Client: The target is a bacterial muconolactone isomerase domain-containing protein.

Target sequence: MLVFADIRVNPKDLSPEELWNVWEEETRAALGDMEAGKVVALYKVSGQHRVLAVLDVDSHDELDRILMAGLPMAEVLPVREYTAFAEDIRRRWQQAGSGRPGRRASPGPPP

Starting binder: SKETPALIRMLRMLLPQIPDPDDRAEARRAIRDLEEAARSGDEAEIERAQENAFRFILYIMAR

Backbone model:
Amino acid sequence: MLVFADIRVNPKDLSPEELWNVWEEETRAALGDMEAGKVVALYKVSGQHRVLAVLDVDSHDELDRILMAGLPMAEVLPVREYTAFAEDIRRRWQQAGSGRPGRRASPGPPP
Amino acid sequence: SKETPALIRMLRMLLPQIPDPDDRAEARRAIRDLEEAARSGDEAEIERAQENAFRFILYIMAR
């Protein structure tokens, strides 16, 4: 299950040392997730206390453990590989247009 | 533990995002040092390379 995570550390009321310690904890956790094969992509947002990640998790329980294990607030979105989405759309429209006019099992995408 | 492969993977994910060429060179050096340490089998060299790579990653992430 692929999830996009927008992970932020609020620096409000943190000393530079406290902020460094928060990032140390987050980096250690991210390394553990990397060892477990859960991190597909990782991006540092330049000039912000913010990391973007694509995670591959087995369950919502696992997702909660990863994102709730530390200090940061995370916004999450379910995602999928664009090529997988495009392949499904192509197959779906080929089935709909395969020379059998009539009702569909489900509505097609908007034009 | 598979900390060395994980550190290399994290550095490779971050490398194209590092704007400063001196920091990029340091990232590449950290990867090379991790790989060389792993091939040597010297536990002290492995730990040193791992600690250096982790501190560099933290430096990149905390900015």

Consultant: Every structure and change in binding discussed here is a computational prediction, not an observation.

Client: What does M61F do? The binder's Met61, in helix 3, rests against target Val51.

Consultant: It is predicted to be beneficial and gives us the working design. Phe61 keeps that contact, adds target Trp23, Thr27 and Leu42, and forms a backbone hydrogen bond with Lys44. The ring probably fills the space between the target's helix and strands more completely.

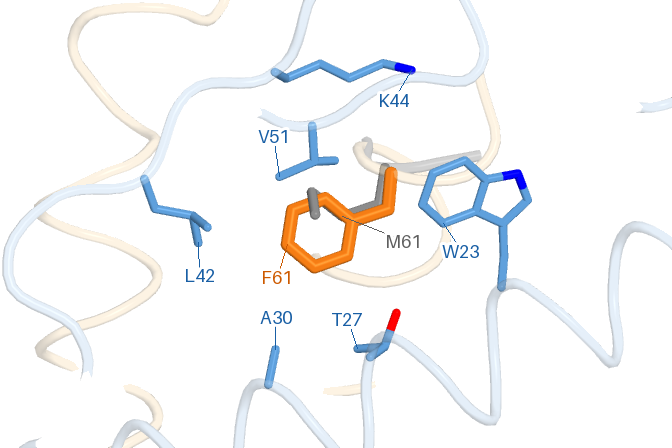
M61F, with the old side chain gray, the new one orange, and target residues including Trp23, Leu42 and Val51 blue. Here and below, any dashes link polar atoms that lie close in one sampled model; the text follows the consensus of the predictions, so the two can differ.

Client: And R63Q, at the binder's end, where Arg63 makes a backbone hydrogen bond with target Lys44?

Consultant: This design is superior by the score, so Gln63 stays. The bond persists, and binder Phe54 gains contact with target Leu31. Removing a positive charge near Lys44 may help, though the local contacts don't explain the gain.

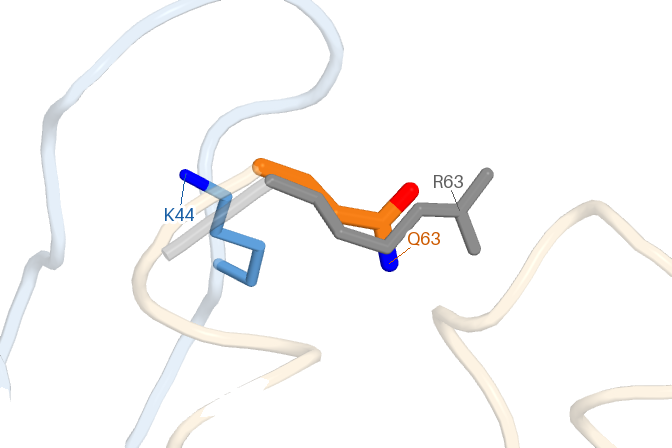
R63Q beside target Lys44.

Client: What about L7K/M10Q/Y59N? In helix 1, Leu7 touches target Leu31, and Met10 meets Ala30, Leu31 and Met34. Binder Tyr59 grazes target Trp20.

Consultant: Predicted binding is far weaker, with no reliable placement of the binder. Polar side chains probably suit that hydrophobic patch poorly, but no single substitution can be blamed.

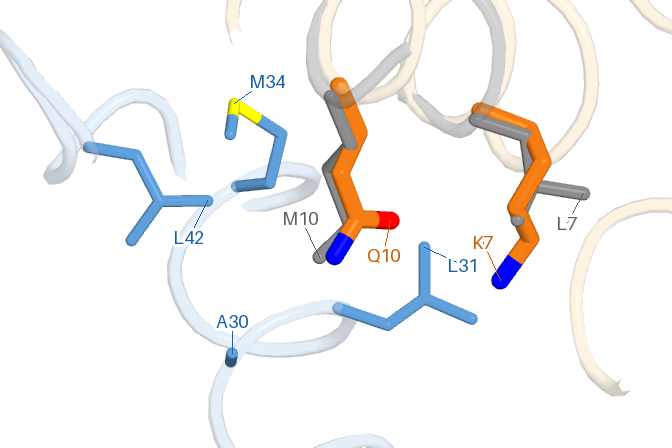
L7K and M10Q overlaid on the earlier pose, near target Ala30, Leu31 and Met34.

Client: Suppose only Met10 changes on that patch, with M10L?

Consultant: That is inferior by the score. Of its three target partners, position 10 retains only Met34, and binder Met13 and Leu14 lose target Leu42. Methionine's longer, unbranched chain seems to reach where leucine cannot.

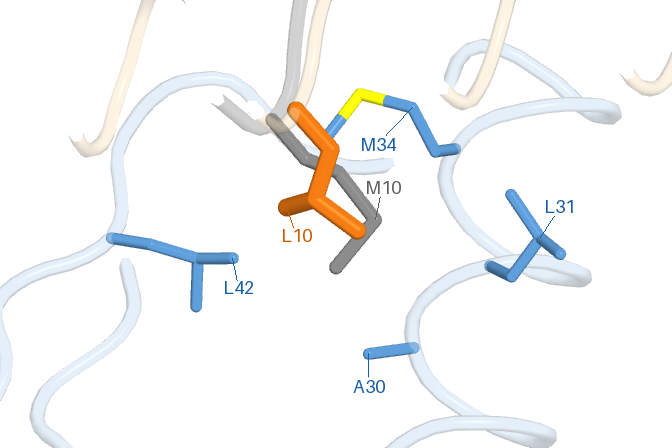
M10L with target Ala30, Leu31, Met34 and Leu42.

Client: How does E3K/A44G/L58T fare? Glu3 touches target Leu31 and lies near Glu35, Ala44 has no steady target contact, and Leu58 sits against target Trp20, Trp23, Glu24 and Thr27.

Consultant: It is predicted to bind much more tightly and becomes the working design. Thr58 keeps those neighbors and now hydrogen-bonds to Thr27, while binder Tyr59 settles against Trp20 and Ala62 leaves it. Lys3 only brushes the target, and Gly44 still has no partner there. The new bond and relief of repulsion from Glu35 may both help, but their effects aren't separated.

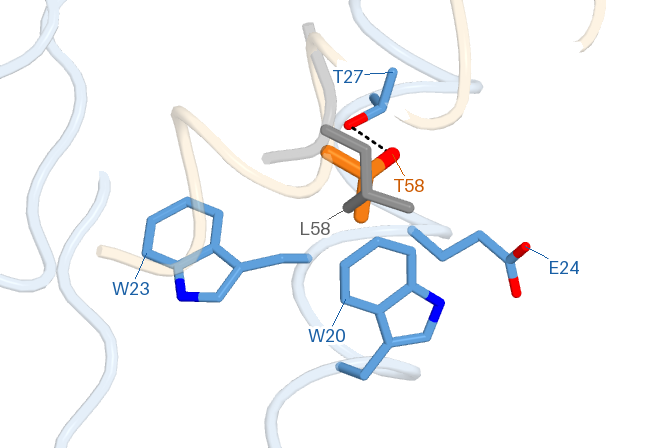
L58T among target Trp20, Trp23, Glu24 and Thr27.

Client: Arg55, in helix 3, hardly reaches target Trp20. What happens with R55F?

Consultant: It is predicted to be strongly deleterious, and no dependable complex emerges. So faint a contact doesn't explain the loss; perhaps this position needs a side chain comfortable in water.

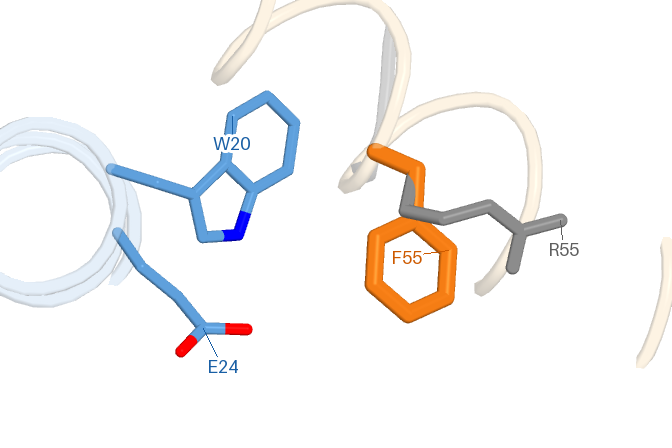
R55F overlaid on the earlier pose, near target Trp20 and Glu24.

Client: And P5A/R9Q/Q63S? Pro5 has no lasting target contact, Arg9 lies against target Met34 and hydrogen-bonds to its backbone, and Gln63 has its bond with target Lys44.

Consultant: By the score, it is far inferior to the working design. Gln9 loses hold of the target, and Ser63 merely skims target Gly47 and Gln48. Losing anchors on both sides of the site is a plausible cause.

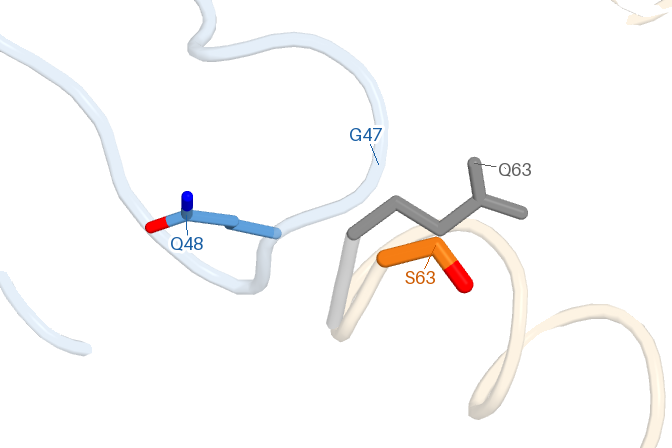
Q63S near target Gly47 and Gln48, with the old binder overlaid on the new pose.

Client: What of M13I/F54S/F61S? Met13 touches target Met34, Ala41 and Leu42; Phe54 covers target Glu24, Thr27, Arg28 and Leu31; Phe61 meets target Trp23, Thr27 and Val51.

Consultant: Much weaker binding is predicted, without a trustworthy bound arrangement. Replacing two rings with small, polar serines probably strips away too much packing surface, and Ile13 may contribute too.

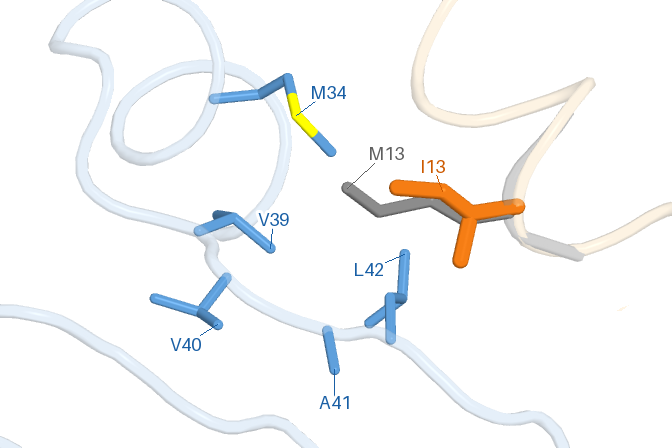
M13I overlaid on the earlier pose, near target Met34, Ala41 and Leu42.

Client: In helix 3, Ile57 leans on target Thr27. How does I57T compare?

Consultant: It is far inferior by the score. Thr57 makes no steady contact, binder Arg9 loses its hydrogen bond, and Met13 leaves target Ala41 and Leu42. Isoleucine's hydrophobic bulk may help seat both binding helices.

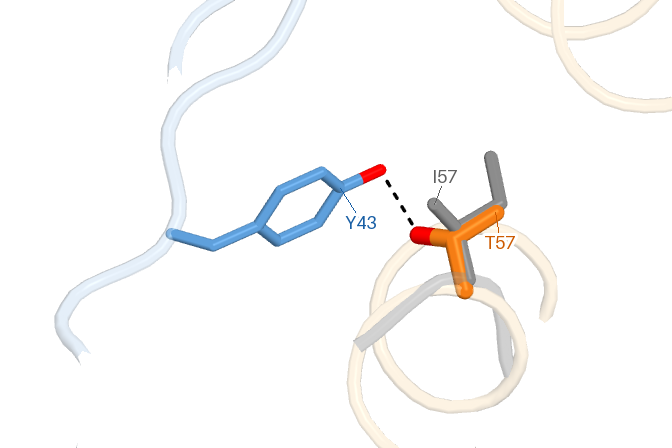
I57T with target Tyr43, the old binder overlaid on the new pose.

Client: What about T58Y? Binder Thr58 bonds to target Thr27 and nestles against Trp20, Trp23 and Glu24.

Consultant: The prediction is strongly deleterious, leaving the binder's position uncertain. Tyrosine is probably too large for that space.

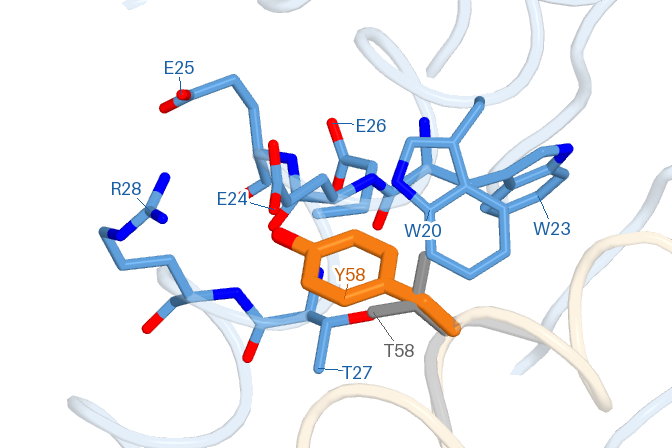
T58Y overlaid on the earlier pose, near target Trp20, Trp23, Glu24 and Thr27.

Client: And T58N, among the same neighbors?

Consultant: This design is also predicted to bind far more weakly, with no convincing complex. Polarity alone appears insufficient: threonine offers a hydroxyl for bonding and a methyl for packing, while asparagine lacks the nonpolar surface that threonine and the earlier leucine provide.

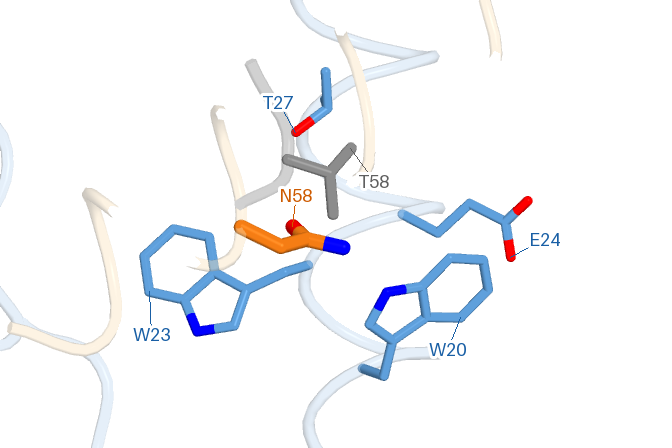
T58N with target Trp20, Trp23, Glu24 and Thr27.

Client: F54E puts an acid where the binder's ring spans target Glu24, Thr27, Arg28 and Leu31. What follows?

Consultant: A design far inferior by the score. Glu54 keeps only Leu31 and forms no salt bridge with Arg28. The broad ring probably suits this helical surface better, and Glu24 may repel the new charge.

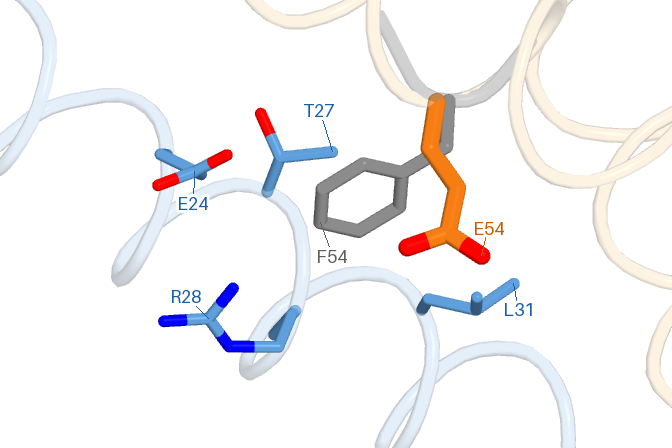
F54E against target Glu24, Thr27, Arg28 and Leu31.

Client: How about P19L, in a binder loop where Pro19 just brushes target Ser46?

Consultant: It is predicted to be neutral, and the working design keeps proline. Leu19 brushes Ser46 just as lightly, suggesting that this peripheral position offers little extra packing.

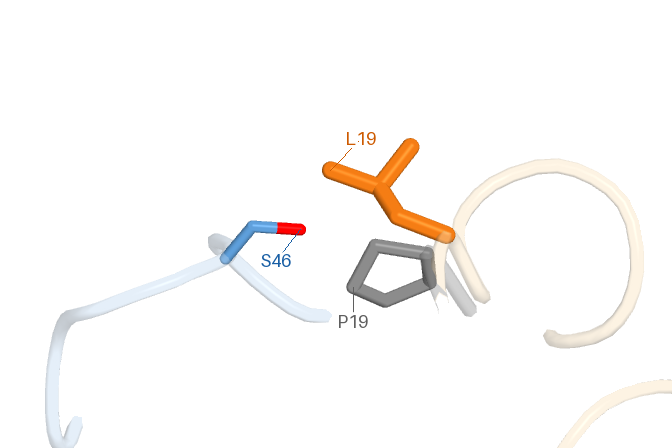
P19L beside target Ser46.

Client: And K2N/A6I/I57T? Lys2 grazes target Glu35, Ala6 touches target Met34 and Glu35, and Ile57 meets target Thr27.

Consultant: Together they are predicted to be strongly deleterious. Ile6 adds target Leu31, binder Lys3 forms a salt bridge with Glu35, and Thr57 retains Thr27 here. However, Asn2 has no steady partner, and binder Ile60 loses target Lys44. I57T is a likely contributor, given its result alone.

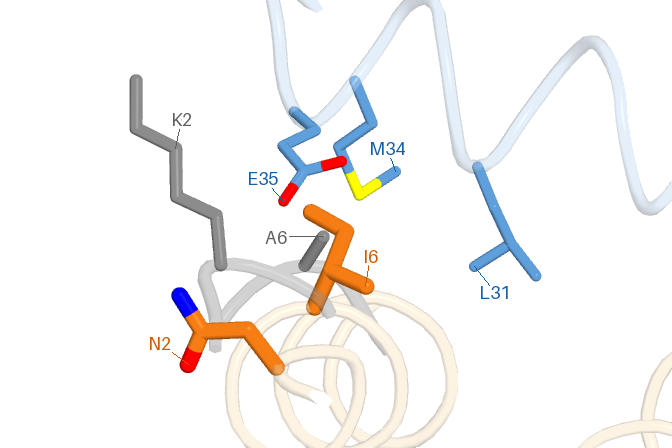
K2N and A6I near target Leu31, Met34 and Glu35.

Client: What does F54R/R55K/F61R do? It replaces the binder's rings on either side of target Thr27, plus the arginine skimming target Trp20.

Consultant: Predicted binding is much weaker, and the binder finds no reliable position. Charged, flexible arginines are probably poor replacements for rings lying on largely nonpolar surfaces, although the three effects can't be disentangled.

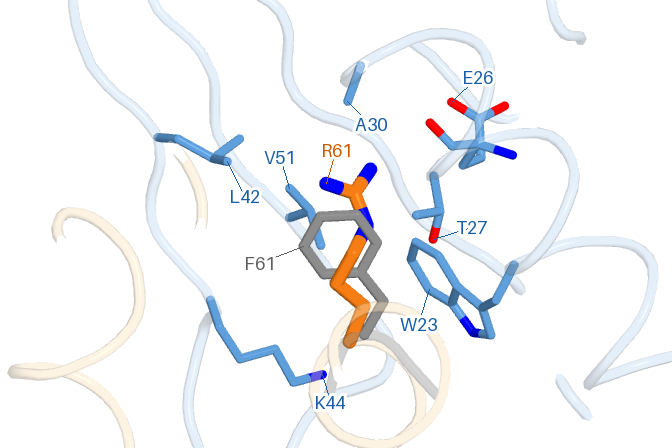
F61R overlaid on the earlier pose, near target Trp23, Thr27, Lys44 and Val51.

Client: Binder Tyr59 rests on target Trp20. What about Y59E?

Consultant: It comes out far inferior by the score, with no well-defined complex. Glutamate presumably cannot replace the packing of one aromatic ring against another.

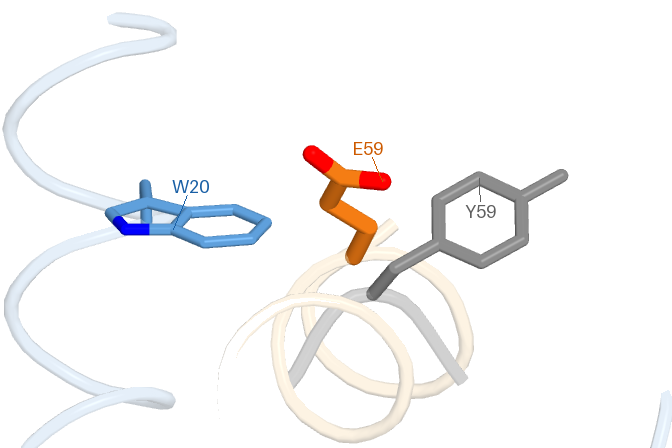
Y59E overlaid on the earlier pose, beside target Trp20.

Client: And L14F, where Leu14 in helix 1 meets target Leu42?

Consultant: That substitution is predicted to be highly deleterious, and the binding geometry is unresolved. A larger, rigid ring may crowd the target's strand or the binder's own core.

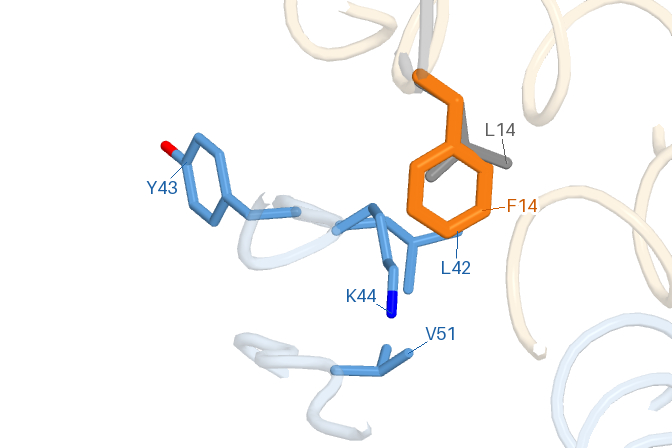
L14F overlaid on the earlier pose, near target Leu42, Tyr43, Lys44 and Val51.

Client: How does Y59I fare, exchanging the tyrosine on target Trp20 for a branched hydrocarbon?

Consultant: It is predicted to bind far more weakly, again without a dependable placement. Taken with Y59E, this suggests that tyrosine's flat shape or reach matters, and hydrophobicity alone is insufficient.

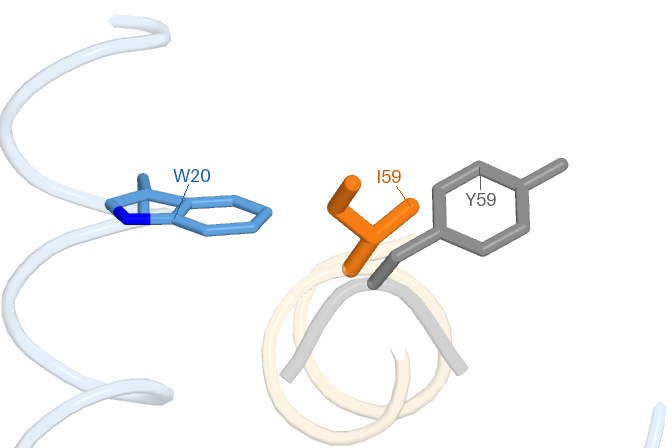
Y59I overlaid on the earlier pose, beside target Trp20.

Client: What about A6M/F54Y/T58W? Ala6 touches target Met34 and Glu35, Phe54 lies along the target helix from Glu24 to Leu31, and Thr58 bonds to target Thr27.

Consultant: The design is far inferior by the score and yields no credible complex. All three side chains grow. Crowding by Trp58 would agree with T58Y, but isn't isolated here.

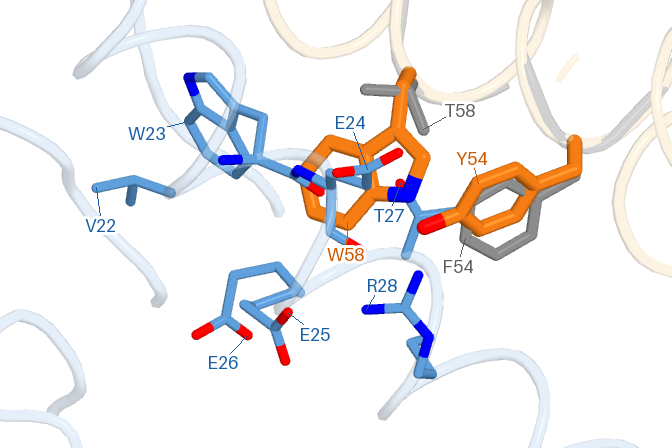
F54Y and T58W overlaid on the earlier pose, near target Trp23, Glu24, Thr27 and Arg28.

Client: Which design is best overall?

Consultant: The one carrying E3K/A44G/L58T/M61F/R63Q, which is predicted to bind much more tightly than the start, with a confidently modelled interface.

Its sequence: SKKTPALIRMLRMLLPQIPDPDDRAEARRAIRDLEEAARSGDEGEIERAQENAFRFITYIFAQ

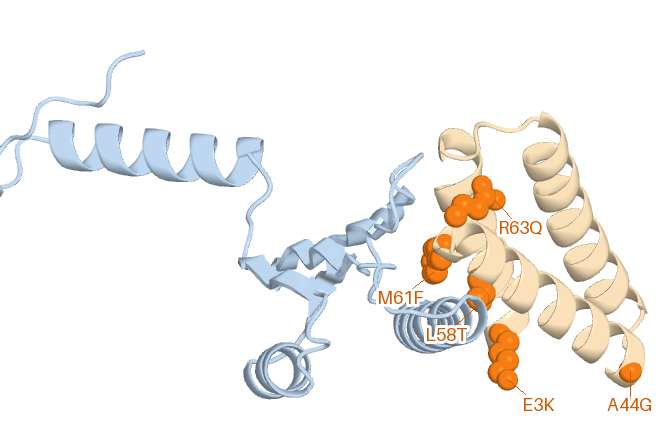
The final complex, with the target pale blue, the binder pale orange, and side chains that differ from the start as orange spheres.

Client: So what does this target want from a binder?

Consultant: The predictions favor two helices presenting a closely fitted, mostly hydrophobic face. In helix 1, that means flexible Met10 on target Ala30, Leu31 and Met34, with Leu7 alongside and Met13 and Leu14 on target Leu42. Binder Arg9 and Gln17 add hydrogen bonds to the target's backbone.

In helix 3, they favor rings at 54, 59 and 61, against target Leu31, Trp20 and Trp23 respectively, along with hydrophobic Ile57 and a compact Thr58 that bonds to target Thr27. Glutamine is preferred to arginine at the binder's end, and avoiding an acid near target Glu35 may help.

They disfavor charged or small polar replacements for those rings, leucine at binder position 10, threonine at 57, asparagine at 58, isoleucine at 59, and new aromatic bulk at 14, 55 or 58.